Minibinder variants against a bacterial DUF3630 family protein

The target was a bacterial DUF3630 family protein, with the sequence: MKRILLPLLLNLLWLNPASAETEYQLQRWQNPVPTGGYVQDIPAMLQRAVTRDSWELETAADGTWLARLNNYKGYTVEVEVARQQQELQLSLLSSRCDCKMDQAKIDSWLIRLRRNIALEVTKAARDESLRQKLKVE

The starting design was an 89-residue minibinder: SDQEKVKEALEILEGVIKSMISALGSIFKIYAGLPDDPDFQAFLKDFKENAQDLAKDVIAALEVKDKEAVKKGAEKTFDRLVAETIAAQ

Modelled complex:
């Protein structure tokens, strides 16, 4: 009994740092992206965001968007993008690889996808704010 | 005068960069304790390029002759506002 518990404790110590770091990264890409009312054409904005990387974008029948890495370095990853009020929420739908799965790679690609969406929102905020400040009235 | 145009350009730039930062509030909150995080630094690099492009647009819109004064001021304003935003988190 005592000898069995000791190996389990050592395994927990090894798993805790990796699991916490992986979950922390997933939370970073899972946090919604505010649009702040700046984005008038979400499909066009999302298309510009995915053009920076290897993601393919399509509109689903339910009015959400599907971003897909299709056989990218052996990975196929599918992400739902859904609008809720003035926020965009990413959700991982599926991931598979004809390889040894490396979740850290998937997480880094999701973090970058979210970052590129956020950058497109900043461009929209820039353009709207500049228009207002150059307005002569 | 061109000096008045430079001053107006820098005031516009500060306001616009503040709006860009406000749109990204969740990004700065996530990274408030992690300023050296590589993903955050990659984001800040791309964000700074957006601010440099903004400076070009403002120079053109106001027909500023001293382009370097506006470009340098834009970089200084960007760096200050980002640092203030991180510190405020």
């Amino acid at each position: 009994m005592k000898r069995i518990l000791l190996p389990l404790l050592l395994n927990l110590l090894w798993l805790n740092p990796a699991s916490a770091e992986t979950e922390y990264q997933l939370q970073r890409w899972q946090n919604p992206v505010p649009t702040g009312g700046y984005v008038q054409d979400i499909p066009a904005m999302l298309q510009r965001a995915v053009t920076r990387d290897s993601w393919e974008l399509e509109t689903a029948a339910d009015g959400t968007w599907l971003a897909r890495l299709n056989n990218y370095k052996g990975y196929t990853v599918e992400v739902e993008v859904a609008r809720q009020q003035q926020e965009l929420q990413l959700s991982l739908l599926s991931s598979r690889c004809d390889c040894k799965m490396d979740q850290a790679k998937i997480d880094s690609w999701l973090i970058r996808l979210r970052r590129n969406i956020a950058l497109e929102v900043t461009k929209a905020a820039r353009d709207e704010s500049l228009r207002q400040k150059l307005k002569v009235e | 005068s061109d000096q008045e145009k430079v001053k107006e350009a820098l005031e516009i730039l500060e306001g616009v960069i503040k709006s860009m930062i406000s749109a990204l509030g969740s990004i700065f909150k996530i990274y408030a304790g992690l300023p050296d995080d590589p993903d955050f630094q990659a984001f800040l690099k791309d964000f700074k390029e957006n601010a440099q492009d903004l400076a070009k647009d403002v120079i053109a819109a106001l027909e500023v002759k001293d382009k370097e004064a506006v470009k340098k001021g834009a970089e200084k304003t960007f760096d200050r506002l980002v640092a203030e935003t991180i510190a405020a988190q």

All structures and binding outcomes described here were computed predictions, and none was measured experimentally.

The first variant put aspartate in place of the binder's Ile30 and tyrosine in place of Leu54, and it scored far below the starting design. In helix 1, Ile30 had rested against the target's Asn31, whereas aspartate hydrogen-bonded to it and formed a salt bridge with Arg114. In helix 2, tyrosine kept leucine's contacts with target Arg126 and Leu130 and added a hydrogen bond to the Leu130 backbone, while binder Leu34 lost contact with target Tyr24. The cost of burying a charge or fitting a large ring may have outweighed the new bonds, but neither edit was tested alone.

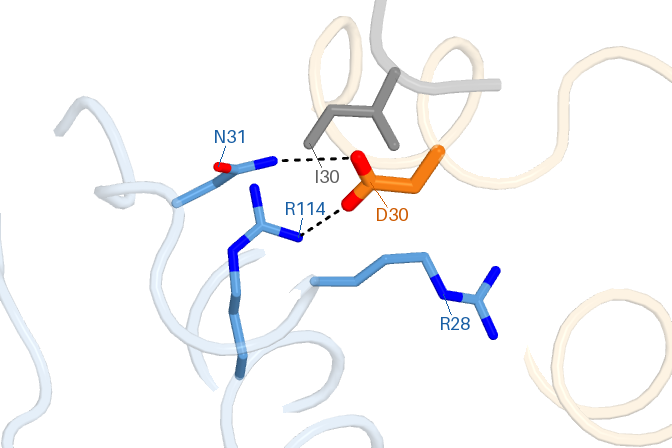
Aspartate (orange) in place of binder Ile30 (gray), with target Arg28, Asn31 and Arg114 in blue. Only one of the repeated predictions is pictured each time, with dashes for its possible hydrogen bonds; only those that persist from model to model count as bonds in the text.

With leucine in place of Asp39 in helix 2, predicted binding was much weaker than for the starting design, which remained the current lead. The aspartate had formed salt bridges with the target's Arg28 and Arg115 and touched Ile111. Leucine could not be placed with confidence, and a purely hydrophobic side chain probably suited these charged neighbours poorly.

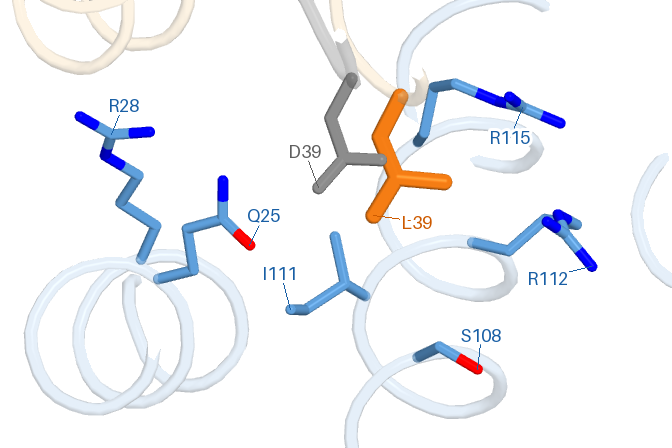
Leucine in place of binder Asp39, with target residues including Arg28, Ile111 and Arg115.

Histidine in place of Leu34, together with alanine in place of Leu54, gave a predicted gain, and this variant became the current lead. Histidine, in the loop after helix 1, lay against target Tyr24 as leucine had, and alanine still reached target Arg126 and Leu130. Binder Ile30 gained a contact with target Gln27. A smaller residue at 54 may have let the helices settle more comfortably, or histidine may have suited the loop better, but the credit could not be divided.

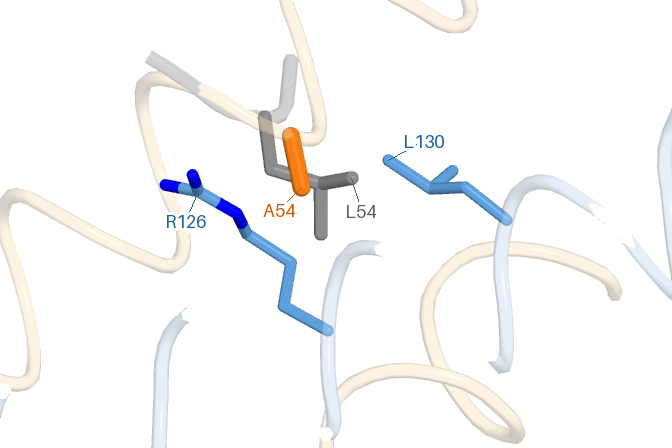
Alanine in place of binder Leu54, with target Arg126 and Leu130.

A variant with arginine in place of Phe47 was predicted to bind far more weakly than the current lead. The phenylalanine, in helix 2, had leaned on target Thr122. Arginine touched both Thr122 and Leu119 and hydrogen-bonded to the threonine. Elsewhere, binder Ser26 gained a hydrogen bond to target Arg114, but binder Tyr31 and Asn50 lost their respective contacts with target Arg28 and Lys123. A long, positively charged side chain may have been hard to accommodate against a target surface already rich in arginine and lysine.

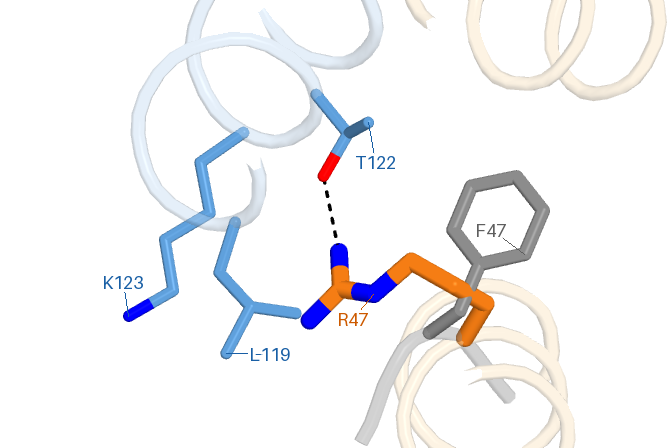
Arginine in place of binder Phe47, with target Leu119, Thr122 and Lys123.

Glutamate in place of Val58 brought a large predicted loss. This helix 2 valine had only brushed target Leu130, and the glutamate's position was uncertain, so the contacts did not explain the result. One possibility is that the charge disturbed the binder's own hydrophobic packing.

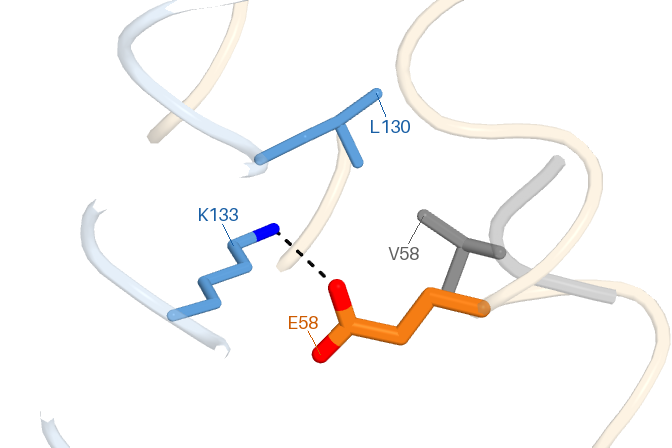
Glutamate in place of binder Val58, with target Leu130 and Lys133.

Serine in place of Asp37 and asparagine in place of Phe47 together scored about level with the current lead and were not kept. In the loop, Asp37 had made a hydrogen bond to target Tyr24 and a salt bridge with Arg28, residues that serine only grazed. Asparagine stayed against target Thr122 and hydrogen-bonded to it. Binder Phe43 gained contact with target Ala118, while binder Asp39 lost its salt bridge to target Arg115. Neither the charge at 37 nor the ring at 47 appeared essential, although the edits could have offset each other.

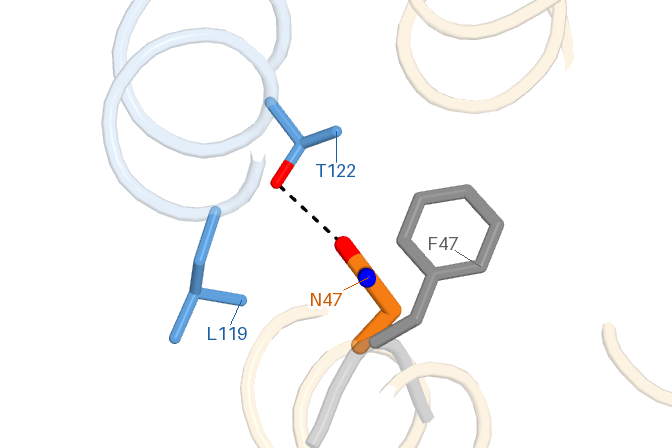
Asparagine in place of binder Phe47, with target Leu119 and Thr122.

With asparagine in place of Ile27, the binder was predicted to bind more tightly, and the edit was carried forward. The isoleucine, in helix 1, had made only marginal contact with target Arg114 and Ala118. Asparagine hydrogen-bonded to Arg114, although binder Ile30 lost a contact with target Tyr24. An amide probably made a better partner for the arginine's charged tip than a loosely fitting hydrocarbon.

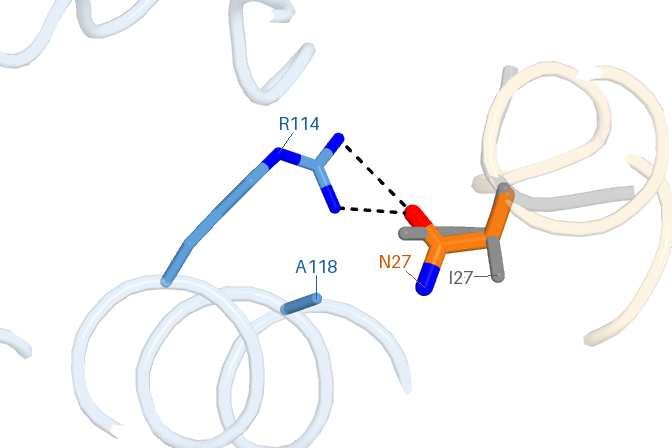
Asparagine in place of binder Ile27, with target Arg114 and Ala118.

Alanine in place of Leu24 scored above the current lead, and this variant replaced it. From helix 1, leucine had contacted target Pro34, Ala118, Val121 and Thr122, whereas alanine just reached Thr122. Nearby, binder Ala23 came to rest on target Thr122, and binder Ser26 on target Pro34. Removing bulk may have let this stretch of helix sit more closely, despite the loss of leucine's own contacts.

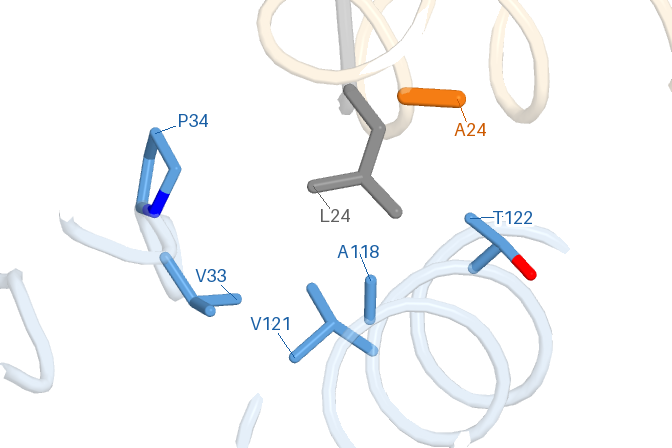
Alanine in place of binder Leu24, with target residues including Pro34, Ala118, Val121 and Thr122.

Glutamate in place of Asp46 left predicted binding essentially unchanged, and the aspartate stayed. Both acids formed a salt bridge from helix 2 to target Arg52 and lay against Leu119, so the extra length seemed to offer nothing new.

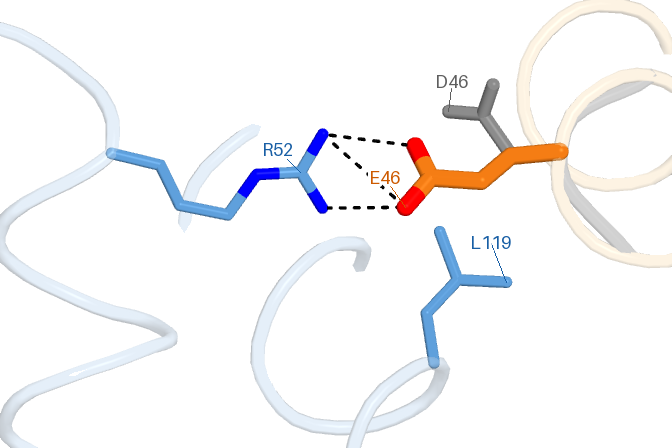
Glutamate in place of binder Asp46, with target Arg52 and Leu119.

A variant with phenylalanine in place of Tyr31 roughly matched the current lead and was set aside. Either ring, late in helix 1, rested against target Tyr24 and Arg28, and binder Ala23 gained a contact with target Tyr38. The hydroxyl at position 31 apparently contributed little.

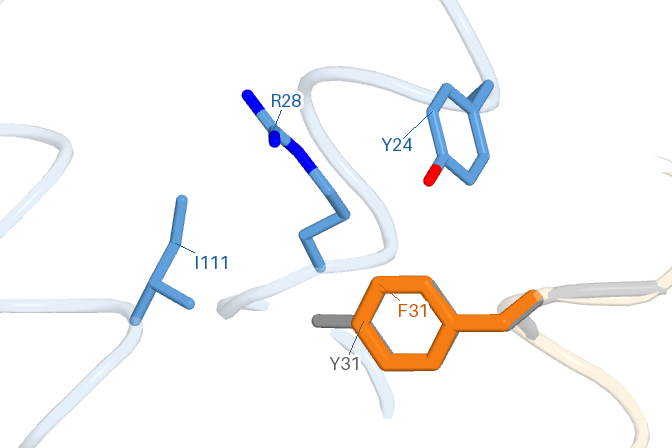
Phenylalanine in place of binder Tyr31, with target Tyr24, Arg28 and Ile111.

Phenylalanine in place of Ile12, in helix 1, gave neither a predicted gain nor a loss and was not adopted. The ring kept isoleucine's contact with target Lys133 and also reached Leu134. However, binder Val16 lost touch with Lys133, and binder Ser19 lost its hydrogen bond to target Ser129. The larger residue may simply have traded one set of contacts for another.

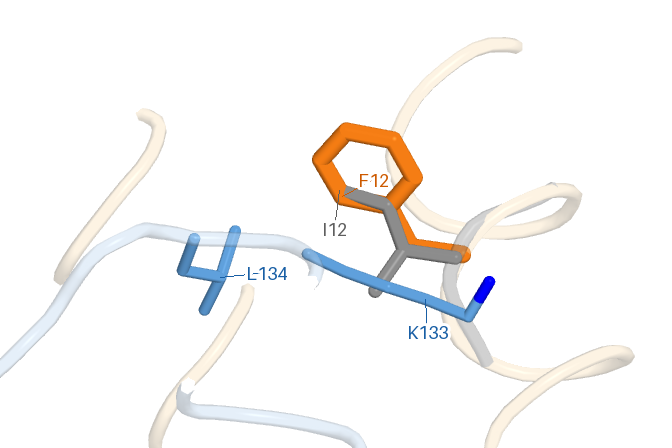
Phenylalanine in place of binder Ile12, with target Lys133 and Leu134.

With glutamate in place of both Lys7 and Asp46, the score hardly moved, and the current lead stood. Position 7, in helix 1, had no lasting contact with the target before or after. Glutamate at 46 again preserved the salt bridge to target Arg52 and the contact with Leu119, and binder Ala23 picked up target Tyr38. Reversing this charge away from the interface seemed to matter little.

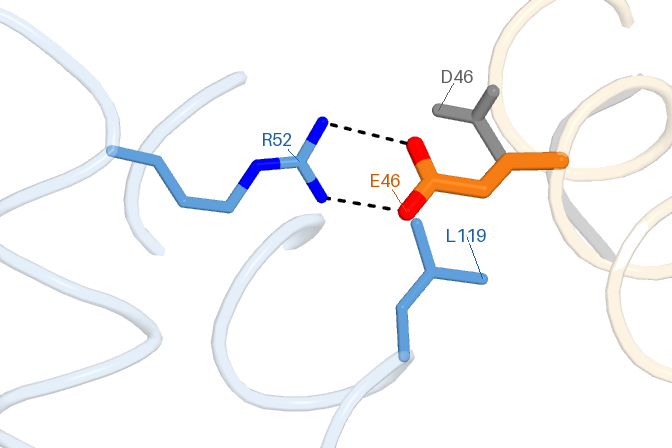
Glutamate in place of binder Asp46, beside target Arg52 and Leu119.

Asparagine in place of Asp39 was predicted to bind about as tightly as the current lead and was not retained. The salt bridges to target Arg28 and Arg115 disappeared, but asparagine hydrogen-bonded to Arg115 and still touched Ile111. Set beside the large predicted loss with leucine in the starting design, this suggested that the position needed a polar partner for arginine more than a full negative charge.

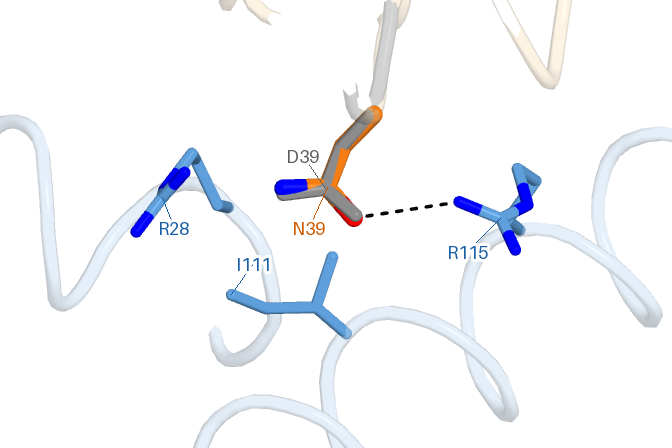
Asparagine in place of binder Asp39, with target Arg28, Ile111 and Arg115.

Leucine in place of Asp53 made no appreciable difference to the score and was dropped. Both side chains only skimmed target Arg126 from helix 2, probably too lightly for their different chemistry to count.

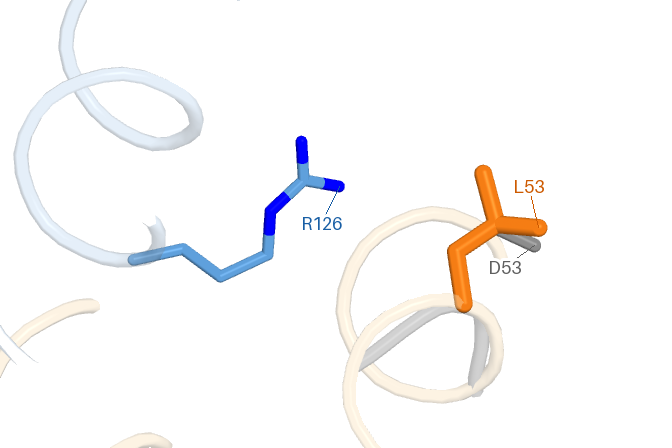
Leucine in place of binder Asp53, with target Arg126.

A variant with tyrosine in place of Gly15 scored on a par with the current lead, so glycine remained. In helix 1, glycine had scarcely reached target Ser129 and Lys133, while tyrosine lay against both and hydrogen-bonded to Gln132. As with phenylalanine at 12, binder Val16 lost its contact with Lys133 and binder Ser19 its hydrogen bond to Ser129, which may have cancelled any benefit.

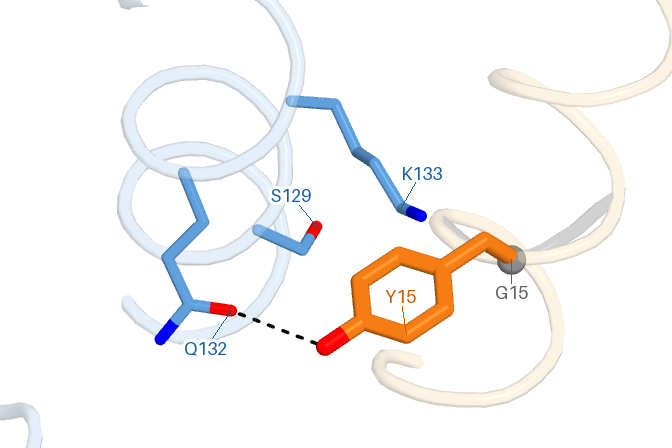
Tyrosine in place of binder Gly15, with target Ser129, Gln132 and Lys133.

With threonine in place of Asp57, predicted binding was about the same, and the edit was not kept. Threonine turned a glancing contact between this helix 2 position and target Leu130 into a fuller one, but binder Ser19 lost its hydrogen bond to target Ser129. The two changes may have balanced, or both may have been minor.

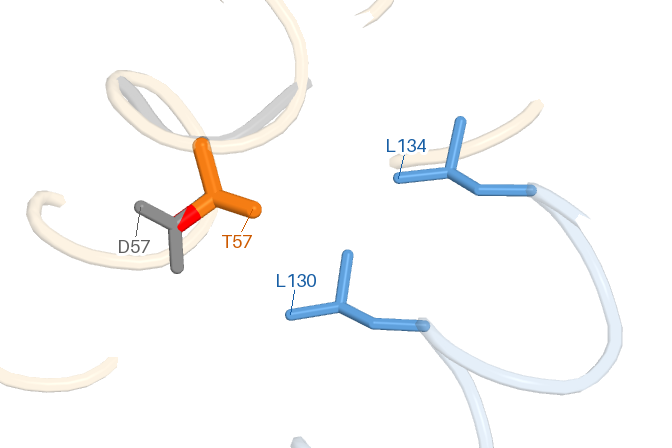
Threonine in place of binder Asp57, with target Leu130 and Leu134.

The best design overall carried alanine in place of Leu24, asparagine in place of Ile27, histidine in place of Leu34 and alanine in place of Leu54. It scored far above the starting design, and its interface was predicted with confidence. Its sequence was: SDQEKVKEALEILEGVIKSMISAAGSNFKIYAGHPDDPDFQAFLKDFKENAQDAAKDVIAALEVKDKEAVKKGAEKTFDRLVAETIAAQ

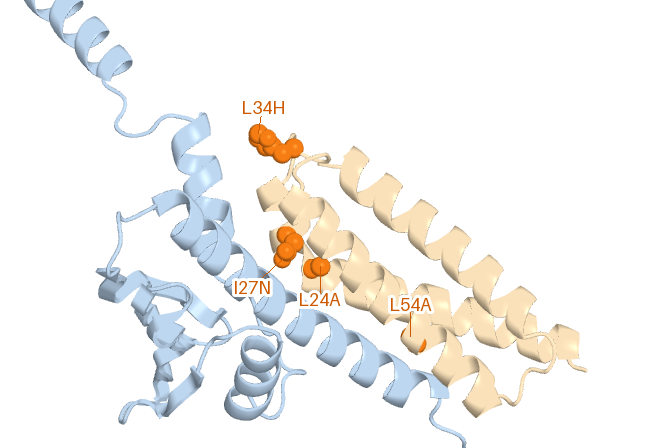
The final complex, with the target in pale blue, the binder in pale orange and the side chains that differ from the start as orange spheres.

Against this target, the predictions favored polar partners for its arginines: binder Ser26 and Asn27 for Arg114, aspartate or asparagine at 39 for Arg115, and either acid at 46 for Arg52. Binder Asp37 paired with target Arg28 but appeared replaceable. Much of the remaining interface was packing, with binder Ile30, an aromatic ring at 31 and His34 against the target stretch from Tyr24 to Asn31, binder Phe43 and Phe47 over target Leu119 and Thr122, and binder Ile12, Val16 and Met20 along the target helix from Arg126 to Lys133. Several of these positions were never varied, so their roles rested on modelled contacts alone.

The predictions also favored a small side chain at binder position 24 and possibly at 54, where alanine was tested only alongside His34. They argued against leucine at 39, arginine at 47, glutamate at 58, and the combination of aspartate at 30 with tyrosine at 54. Extra contacts from positions 12, 15 and 57 brought no predicted gain.